Target: head-tail adaptor protein.

Target sequence: MASKGGAGRLTERVSLYKRGELVDEYGNTQTDWILQFEAAAGYQHLRGGETVMAARLTNKHPVVVRLRTSTAARQVTADWKLTDKRTGVEYAIKDVTHEVDRQYIDLLCERGVAI

Starting minibinder sequence: SPRAAVEALIRALPPEERALLTPEVQAYIIDFSLSLWDAIQDPDGPFSPRPSDAWFLHQAEALIRFLVEAMREEEERRRRRAGGEGGEAARRRQ

The predicted pose of the binder on its target:
Amino acid sequence: MASKGGAGRLTERVSLYKRGELVDEYGNTQTDWILQFEAAAGYQHLRGGETVMAARLTNKHPVVVRLRTSTAARQVTADWKLTDKRTGVEYAIKDVTHEVDRQYIDLLCERGVAI
Amino acid sequence: SPRAAVEALIRALPPEERALLTPEVQAYIIDFSLSLWDAIQDPDGPFSPRPSDAWFLHQAEALIRFLVEAMREEEERRRRRAGGEGGEAARRRQ
Repeated sequence: MASKGGAGRLTERVSLYKRGELVDEYGNTQTDWILQFEAAAGYQHLRGGETVMAARLTNKHPVVVRLRTSTAARQVTADWKLTDKRTGVEYAIKDVTHEVDRQYIDLLCERGVAI
Repeated sequence: SPRAAVEALIRALPPEERALLTPEVQAYIIDFSLSLWDAIQDPDGPFSPRPSDAWFLHQAEALIRFLVEAMREEEERRRRRAGGEGGEAARRRQ
């Protein structure tokens, strides 16, 4: 019961990236996504919602992504991105919630290219 | 009820922001939020142990803010394509 009530349902894997600056061999500064950590994740998608929104919202596909709290996960902010390791799909993080339960961090994400 | 709570969040928006949310977008907000509500009730799902009702309302608020901004960006794109001189002139007369 205790082990079943825990959290065995984070069945996806994600990589989380922070924007950083890299210096090329000519001394020019370039921005890039720098991998911070990988984690198990759970997703909530709205089924069929993309079709309903096609006429009104261009390329907006919200998803809620849950991670377990960790030292690394607590550093995530809304200017990071994540990718699904299985599919390679990218998500821009729009909101971070972690004060409610303190065992999990929940991310409102937009599916698509992060810039 | 979770539906009534989400509807109340939409009604509490400033009128100019609420006007950006067409009935179809409002239905989407409600459908997404109710899907999330159902997902957090599932003891075998990814949101077990169940988050609080306050957590749920926060997610609904975040979704609403996200879509208000998305609709605002869409309206700006339409105005630029239509030659946005008229909109700016109206604001200046205020």

All structures and binding effects described here were predicted by computation, and none was measured in the laboratory.

## Variant 1: p.Ser35Gln

In the starting design, which served as the first reference, binder Ser35 in helix 3 only grazed target Gln44 and Leu46. Predicted affinity after p.Ser35Gln stood above that of the reference. Gln35 rested against target Leu46 and Arg47 and hydrogen-bonded to the Arg47 backbone. The larger side chain probably reached a surface that serine left uncovered. The edit was carried forward.

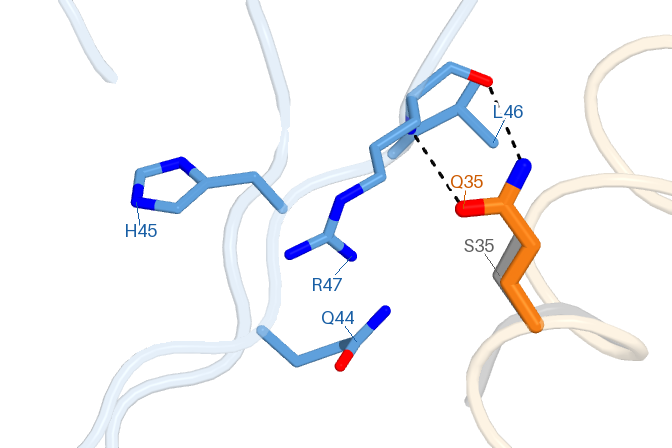
Binder p.Ser35Gln, with the old side chain in gray, the new one in orange, and target Gln44, His45, Leu46 and Arg47 in blue. In every panel, a dashed line is a polar contact in that particular model; the text counts only contacts that most of the models share.

## Variant 2: p.Pro51Gln

Binder Pro51, in the loop between helices 3 and 4, made marginal contact with target Arg66 and Arg102. What p.Pro51Gln did to modelled binding was essentially nothing. Gln51 merely brushed target Arg66, Glu99 and Asp106, suggesting that neither side chain contributed much. Proline was retained.

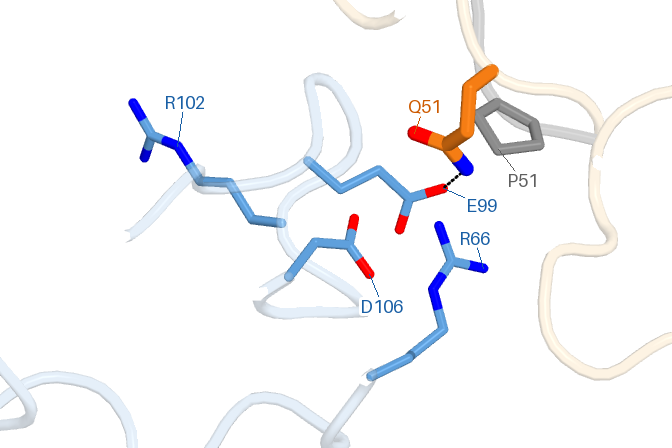
Binder p.Pro51Gln with target Arg66, Glu99, Arg102 and Asp106.

## Variant 3: p.Leu63Gly

Binder Leu63 in helix 4 lay against target Pro62. Under p.Leu63Gly, the computed interface became neither stronger nor weaker. Gly63 gave up that contact and only skimmed target Leu108. Removing a hydrophobic side chain from a helix usually carries a cost, and the contacts did not explain its absence here. Leucine was retained.

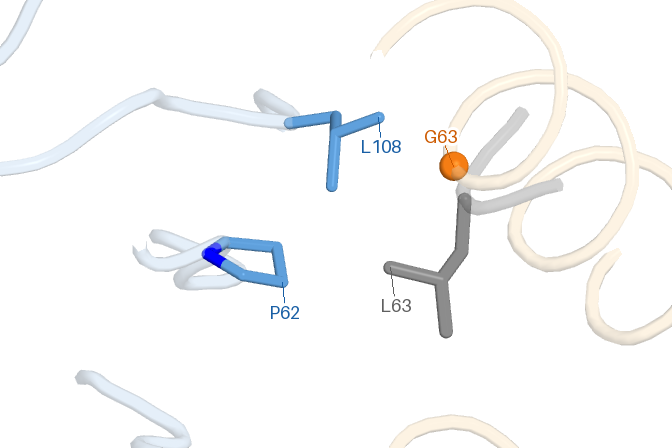
Binder p.Leu63Gly with target Pro62 and Leu108.

## Variant 4: p.Pro46Leu

Binder Pro46, in the loop, sat loosely over target Arg9, Leu10, Gly42, Tyr43 and Arg66. Binding after p.Pro46Leu was predicted to be greatly improved. The leucine settled against target Arg9, Gly42, Tyr43, Gln44 and Arg66, although the salt bridge from binder Asp44 to target Arg9 was lost. Because glycine has no side chain, target Gly42 plausibly left a shallow hollow that a branched aliphatic group filled better than the compact proline ring. This variant became the reference.

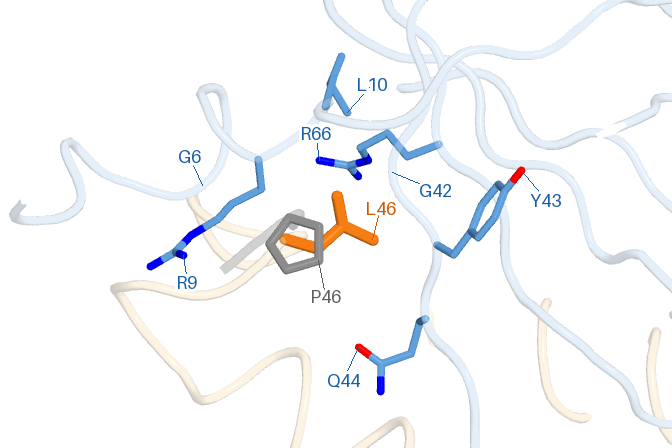
Binder p.Pro46Leu with target residues including Arg9, Gly42, Tyr43, Gln44 and Arg66.

## Variant 5: p.Leu46Tyr

Binder Leu46 occupied the patch formed by target Arg9, Gly42, Tyr43, Gln44 and Arg66. Computed affinity following p.Leu46Tyr turned out far lower. The tyrosine kept contact with target Arg9, Gly42 and Tyr43 and hydrogen-bonded to Thr11, but no longer engaged Gln44 or Arg66. Its long, rigid side chain probably fitted the site less well, a cost the new bond did not repay. Leucine was retained.

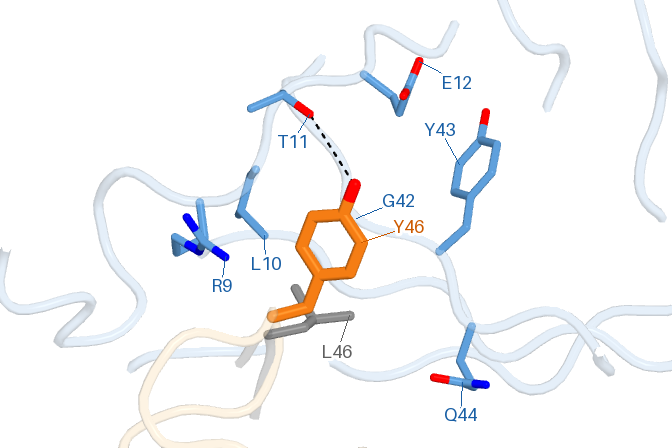
Binder p.Leu46Tyr with target residues including Arg9, Thr11, Gly42 and Tyr43.

## Variant 6: p.Gly45Asn

Binder Gly45, in the same loop, lightly touched target Gly6 and Arg9. Predicted affinity after p.Gly45Asn stood far below that of the reference. Asn45 made only glancing contact with target Gly5, Arg9 and Gln44, which did not account for so large a loss. Glycine was retained.

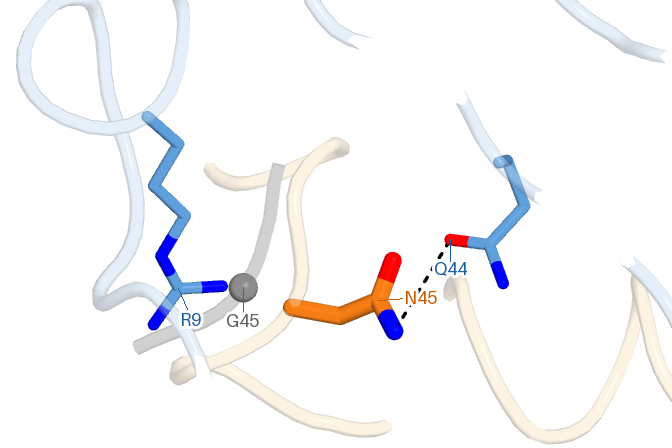
Binder p.Gly45Asn with target Arg9 and Gln44.

## Variant 7: p.Leu46Asp

This edit placed a carboxylate where binder Leu46 met target Arg9, Gly42, Tyr43, Gln44 and Arg66. Its effect on modelled binding was to reduce it sharply. Asp46 remained in close contact with target Gly42 alone. Despite the nearby arginines, the site appeared to reward nonpolar coverage more than a short, charged group that is costly to desolvate. The edit was not kept.

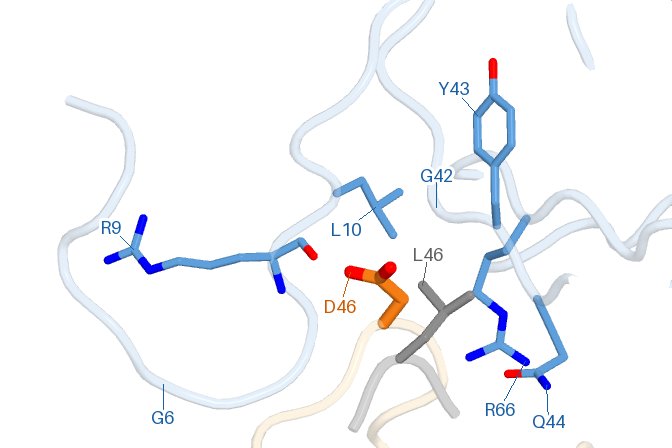
Binder p.Leu46Asp with target residues including Arg9, Gly42, Tyr43, Gln44 and Arg66.

## Variant 8: p.Tyr28Ala and p.Leu67Met

Binder Tyr28 in helix 3 contacted target Gly49, Met53 and Pro62, while binder Leu67 in helix 4 contacted target Leu57. Under p.Tyr28Ala and p.Leu67Met together, the predicted interface became stronger. Ala28 kept only target Met53, and Met67 stayed on target Leu57. Elsewhere, binder Phe32, Leu36 and Leu63 gained contact with target Arg47, Val64 and Leu46, respectively, and binder Phe66 lost target Lys94. Removing the bulky ring, adding a flexible methionine, or both may have let the helices seat better, but neither edit was tested alone. Both were carried forward.

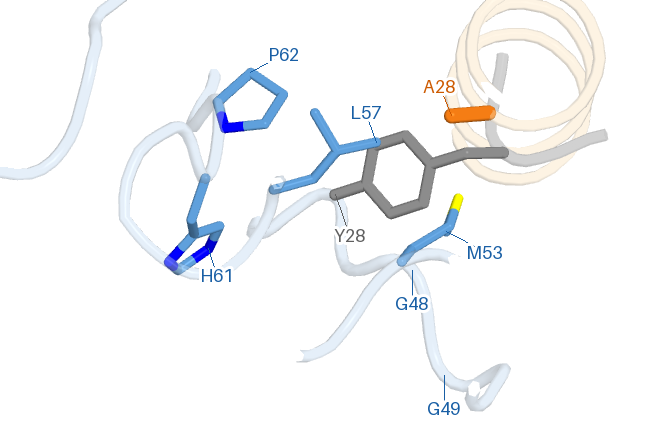
Binder p.Tyr28Ala with target residues including Gly49, Met53, Leu57 and Pro62.

## Variant 9: p.Arg81Ala

Binder Arg81, late in helix 4, had no persistent contact with the target. Binding after p.Arg81Ala was predicted to be unchanged. Ala81 was equally detached, so the position probably lay too far from the interface to matter. Arginine was retained.

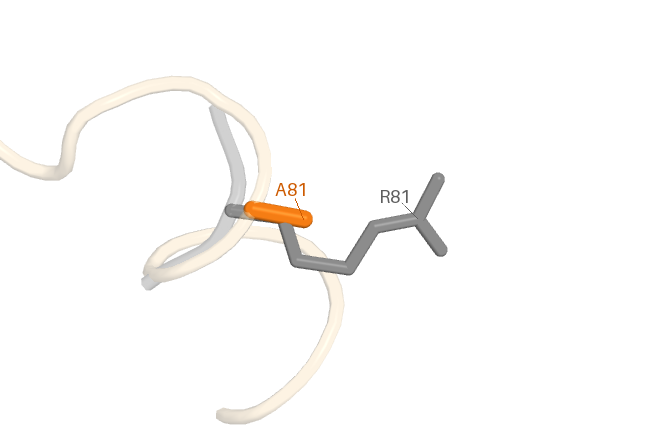
Binder p.Arg81Ala, with the old binder overlaid on the new pose and no target residue near enough to draw.

## Variant 10: p.Ser48Ala

Binder Ser48, in the loop, grazed target Arg66. With p.Ser48Ala swapped in, the design was expected to bind just like the reference. Ala48 lay at the fringe of target Arg9, Arg66 and Tyr104, suggesting that the serine hydroxyl had added little. The edit was not kept.

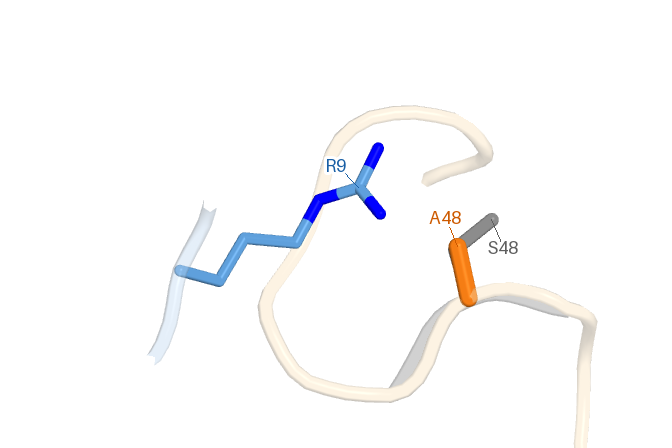
Binder p.Ser48Ala with target Arg9.

## Variant 11: p.Phe47Glu

Binder Phe47 reached from the loop onto the target strand residues Gln44, Val64 and Arg66. Computed affinity following p.Phe47Glu turned out far lower. The binder shifted on the target, leaving Glu47 in faint contact with target Gln103 and Tyr104, and binder Leu46 came away from target Gly42 and Tyr43. The ring had probably anchored the loop through nonpolar contact that a carboxylate could not supply. Phenylalanine was retained.

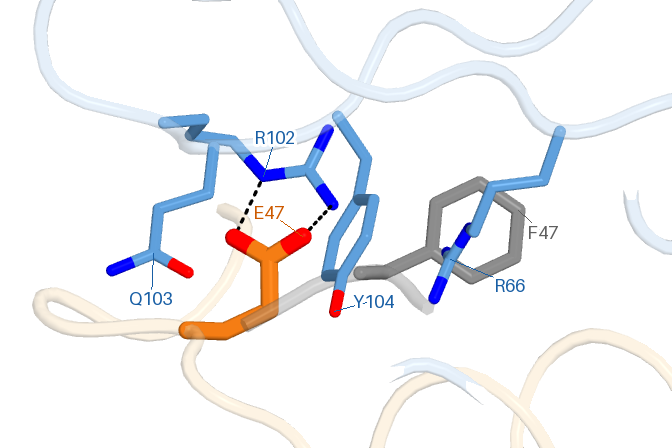
Binder p.Phe47Glu, with the old binder overlaid on the new pose, beside target Arg66, Arg102, Gln103 and Tyr104.

## Variant 12: p.Phe47Asn and p.Glu69Pro

Binder Phe47 covered target Gln44, Val64 and Arg66, whereas binder Glu69 in helix 4 just reached target Lys94. Predicted affinity after p.Phe47Asn and p.Glu69Pro stood far below that of the reference. The binder could not be placed reliably, so no new contacts could be assigned. Loss of the aromatic anchor and distortion of the helix by proline were both plausible causes, and this variant did not separate them. Neither edit was kept.

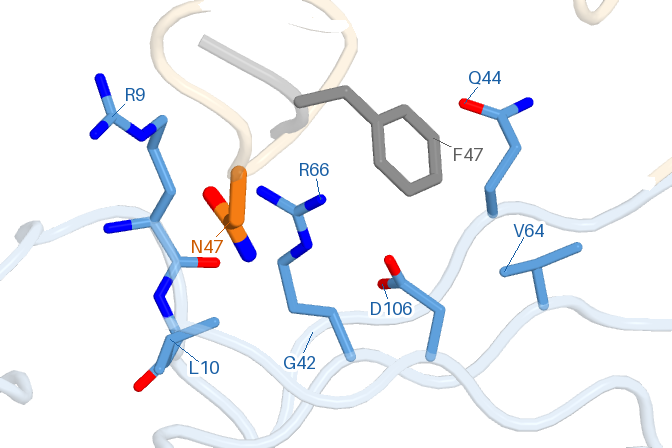
Binder p.Phe47Asn, overlaid on the reference pose, with target residues including Gln44, Val64 and Arg66.

## Variant 13: p.Gln59Asn

Binder Gln59 in helix 4 hydrogen-bonded to target Thr97. Relative to the reference, p.Gln59Asn did essentially nothing to modelled binding. The shorter amide lost the bond and only brushed target Thr97. That bond may have been worth little more than the bonds to water it replaced. Glutamine was retained.

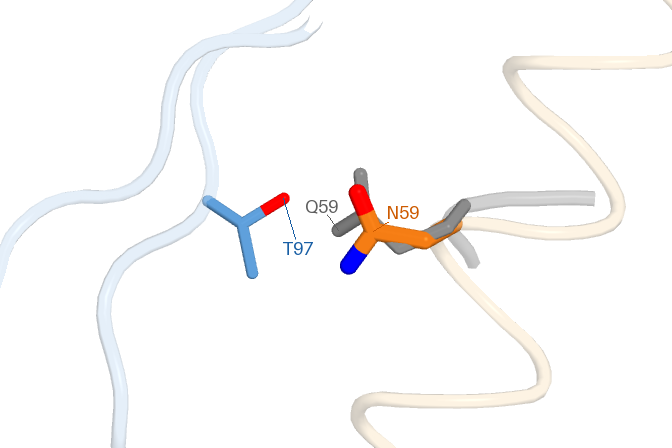
Binder p.Gln59Asn with target Thr97.

## Variant 14: p.Leu46Tyr

Tyrosine was introduced again, now in the reference carrying Ala28 and Met67, where binder Leu46 contacted target Arg9, Gly42, Tyr43 and Arg66. Under p.Leu46Tyr, the computed interface became much weaker. Tyr46 kept those partners, added target Gln44, and formed hydrogen bonds to the target Gly42 backbone and, through its own backbone, to target Arg66. However, binder Phe32, Gln35 and Leu36 lost their contacts with target Arg47, Leu46 and Val64, respectively. The ring again seemed too large, here apparently being accommodated at the expense of helix 3. Leucine was retained.

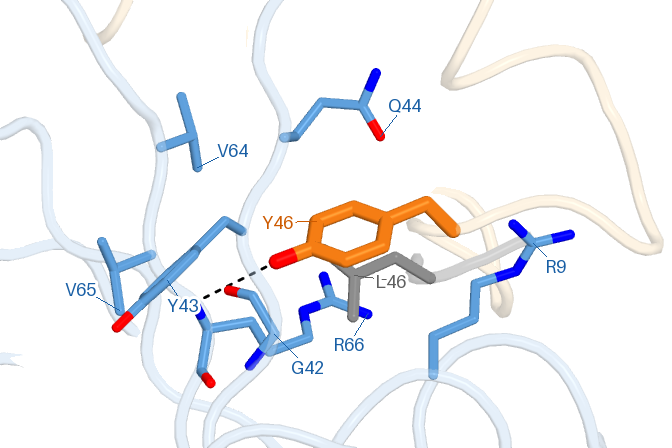
Binder p.Leu46Tyr with target residues including Arg9, Gly42, Tyr43, Gln44 and Arg66.

## Variant 15: p.Gln35His

Binder Gln35 lay against target Leu46 and hydrogen-bonded to the target Arg47 backbone. Binding after p.Gln35His was predicted to be unchanged. His35 lacked the bond but rested on both residues, suggesting that its ring covered the surface comparably. Glutamine was retained.

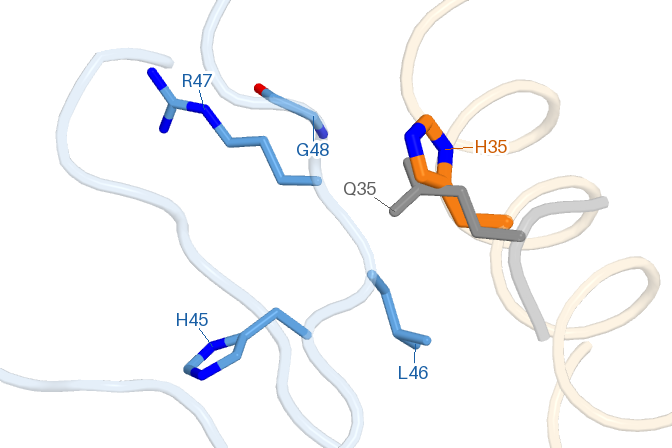
Binder p.Gln35His with target His45, Leu46, Arg47 and Gly48.

## Variant 16: p.Gly45Asp

Binder Gly45, in the loop, made slight contact with target Arg9. With p.Gly45Asp swapped in, the design ended up level with the reference in predicted binding. Asp45 only skimmed target Arg9 and Gln44. Its negative charge near the arginine might have offset whatever penalty asparagine incurred, but no salt bridge was seen, and the two edits were made in different references. Glycine was retained.

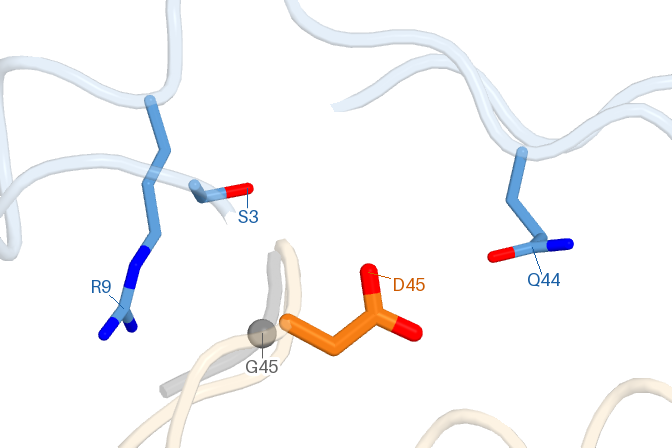
Binder p.Gly45Asp with target Ser3, Arg9 and Gln44.

## Variant 17: p.Gln35Leu

This edit removed the amide of binder Gln35, which bonded to the target Arg47 backbone beside target Leu46. Computed affinity following p.Gln35Leu turned out unchanged. Leu35 kept contact with target Leu46 without the hydrogen bond. Glutamine, histidine and leucine all shared this contact, making it the likelier source of the advantage over serine. The edit was not kept.

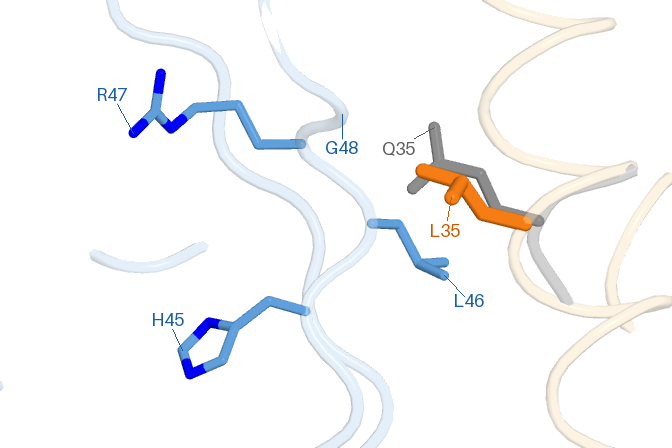
Binder p.Gln35Leu with target His45, Leu46, Arg47 and Gly48.

## Variant 18: p.Asp31Glu and p.Arg65Lys

Binder Asp31 in helix 3 grazed target Arg47, Gly48 and Gly49, and binder Arg65 in helix 4 had no lasting target contact. Predicted affinity after p.Asp31Glu and p.Arg65Lys stood level with that of the reference. Glu31 reached target Gly48 and hydrogen-bonded to the Gly49 backbone, while binder Lys65 remained unengaged. Both edits preserved charge, and the cost of ordering the longer glutamate may have cancelled its new interactions. Neither was kept.

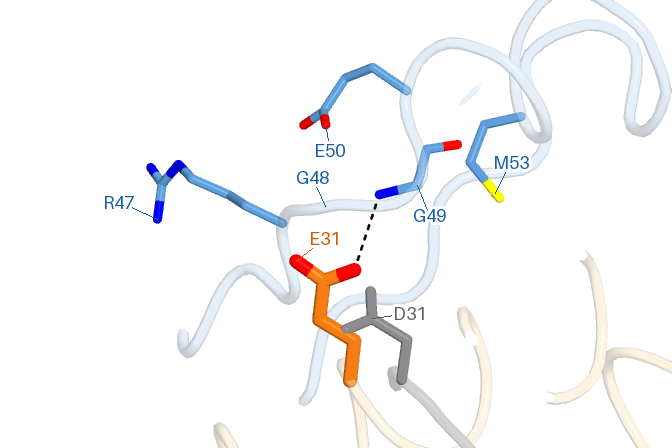
Binder p.Asp31Glu with target Arg47, Gly48, Gly49, Glu50 and Met53.

## Final design and target preferences

The best design was variant 8, which carried p.Tyr28Ala, p.Ser35Gln, p.Pro46Leu and p.Leu67Met. It was predicted to bind far better than the starting design, with a confidently modelled interface.

Final sequence: SPRAAVEALIRALPPEERALLTPEVQAAIIDFSLQLWDAIQDPDGLFSPRPSDAWFLHQAEALIRFMVEAMREEEERRRRRAGGEGGEAARRRQ

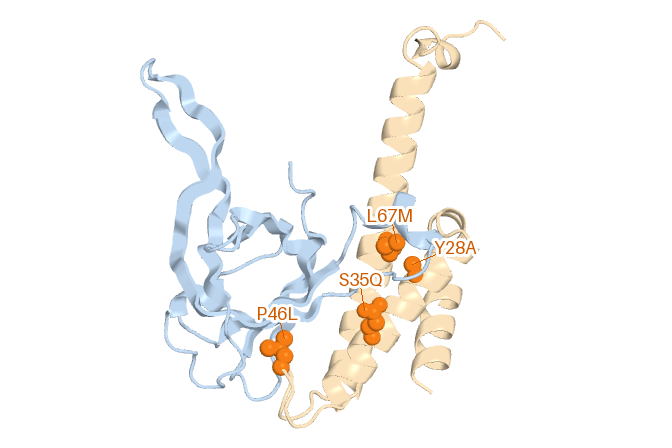
The final complex, with the target in pale blue, the binder in pale orange, and side chains that differ from the start as orange spheres.

The predictions favored, above all, adjacent hydrophobic residues in the binder loop: leucine at position 46 over target Gly42 and Tyr43, and phenylalanine at 47 over target Gln44, Val64 and Arg66. In helix 3, they favored a side chain at 35 large enough to reach target Leu46, whether glutamine, histidine or leucine. Binder Ala28 and Met67, facing target Met53 and Leu57, were favored as a pair.

Binder Phe32 and Phe66 also contacted target Pro62, and binder Trp55 and His58 hydrogen-bonded to the target's Asp106 and Asp95/Thr97, respectively, but these positions were not varied. The edits tried at binder positions 31, 48, 51, 59, 63, 65 and 81 made little predicted difference.

The predictions disfavored acidic residues at binder positions 46 and 47 despite the neighbouring target arginines, along with tyrosine at 46, asparagine at 45, and the combination of Asn47 with Pro69. Overall, they favored well-fitted nonpolar contact over additional hydrogen bonds.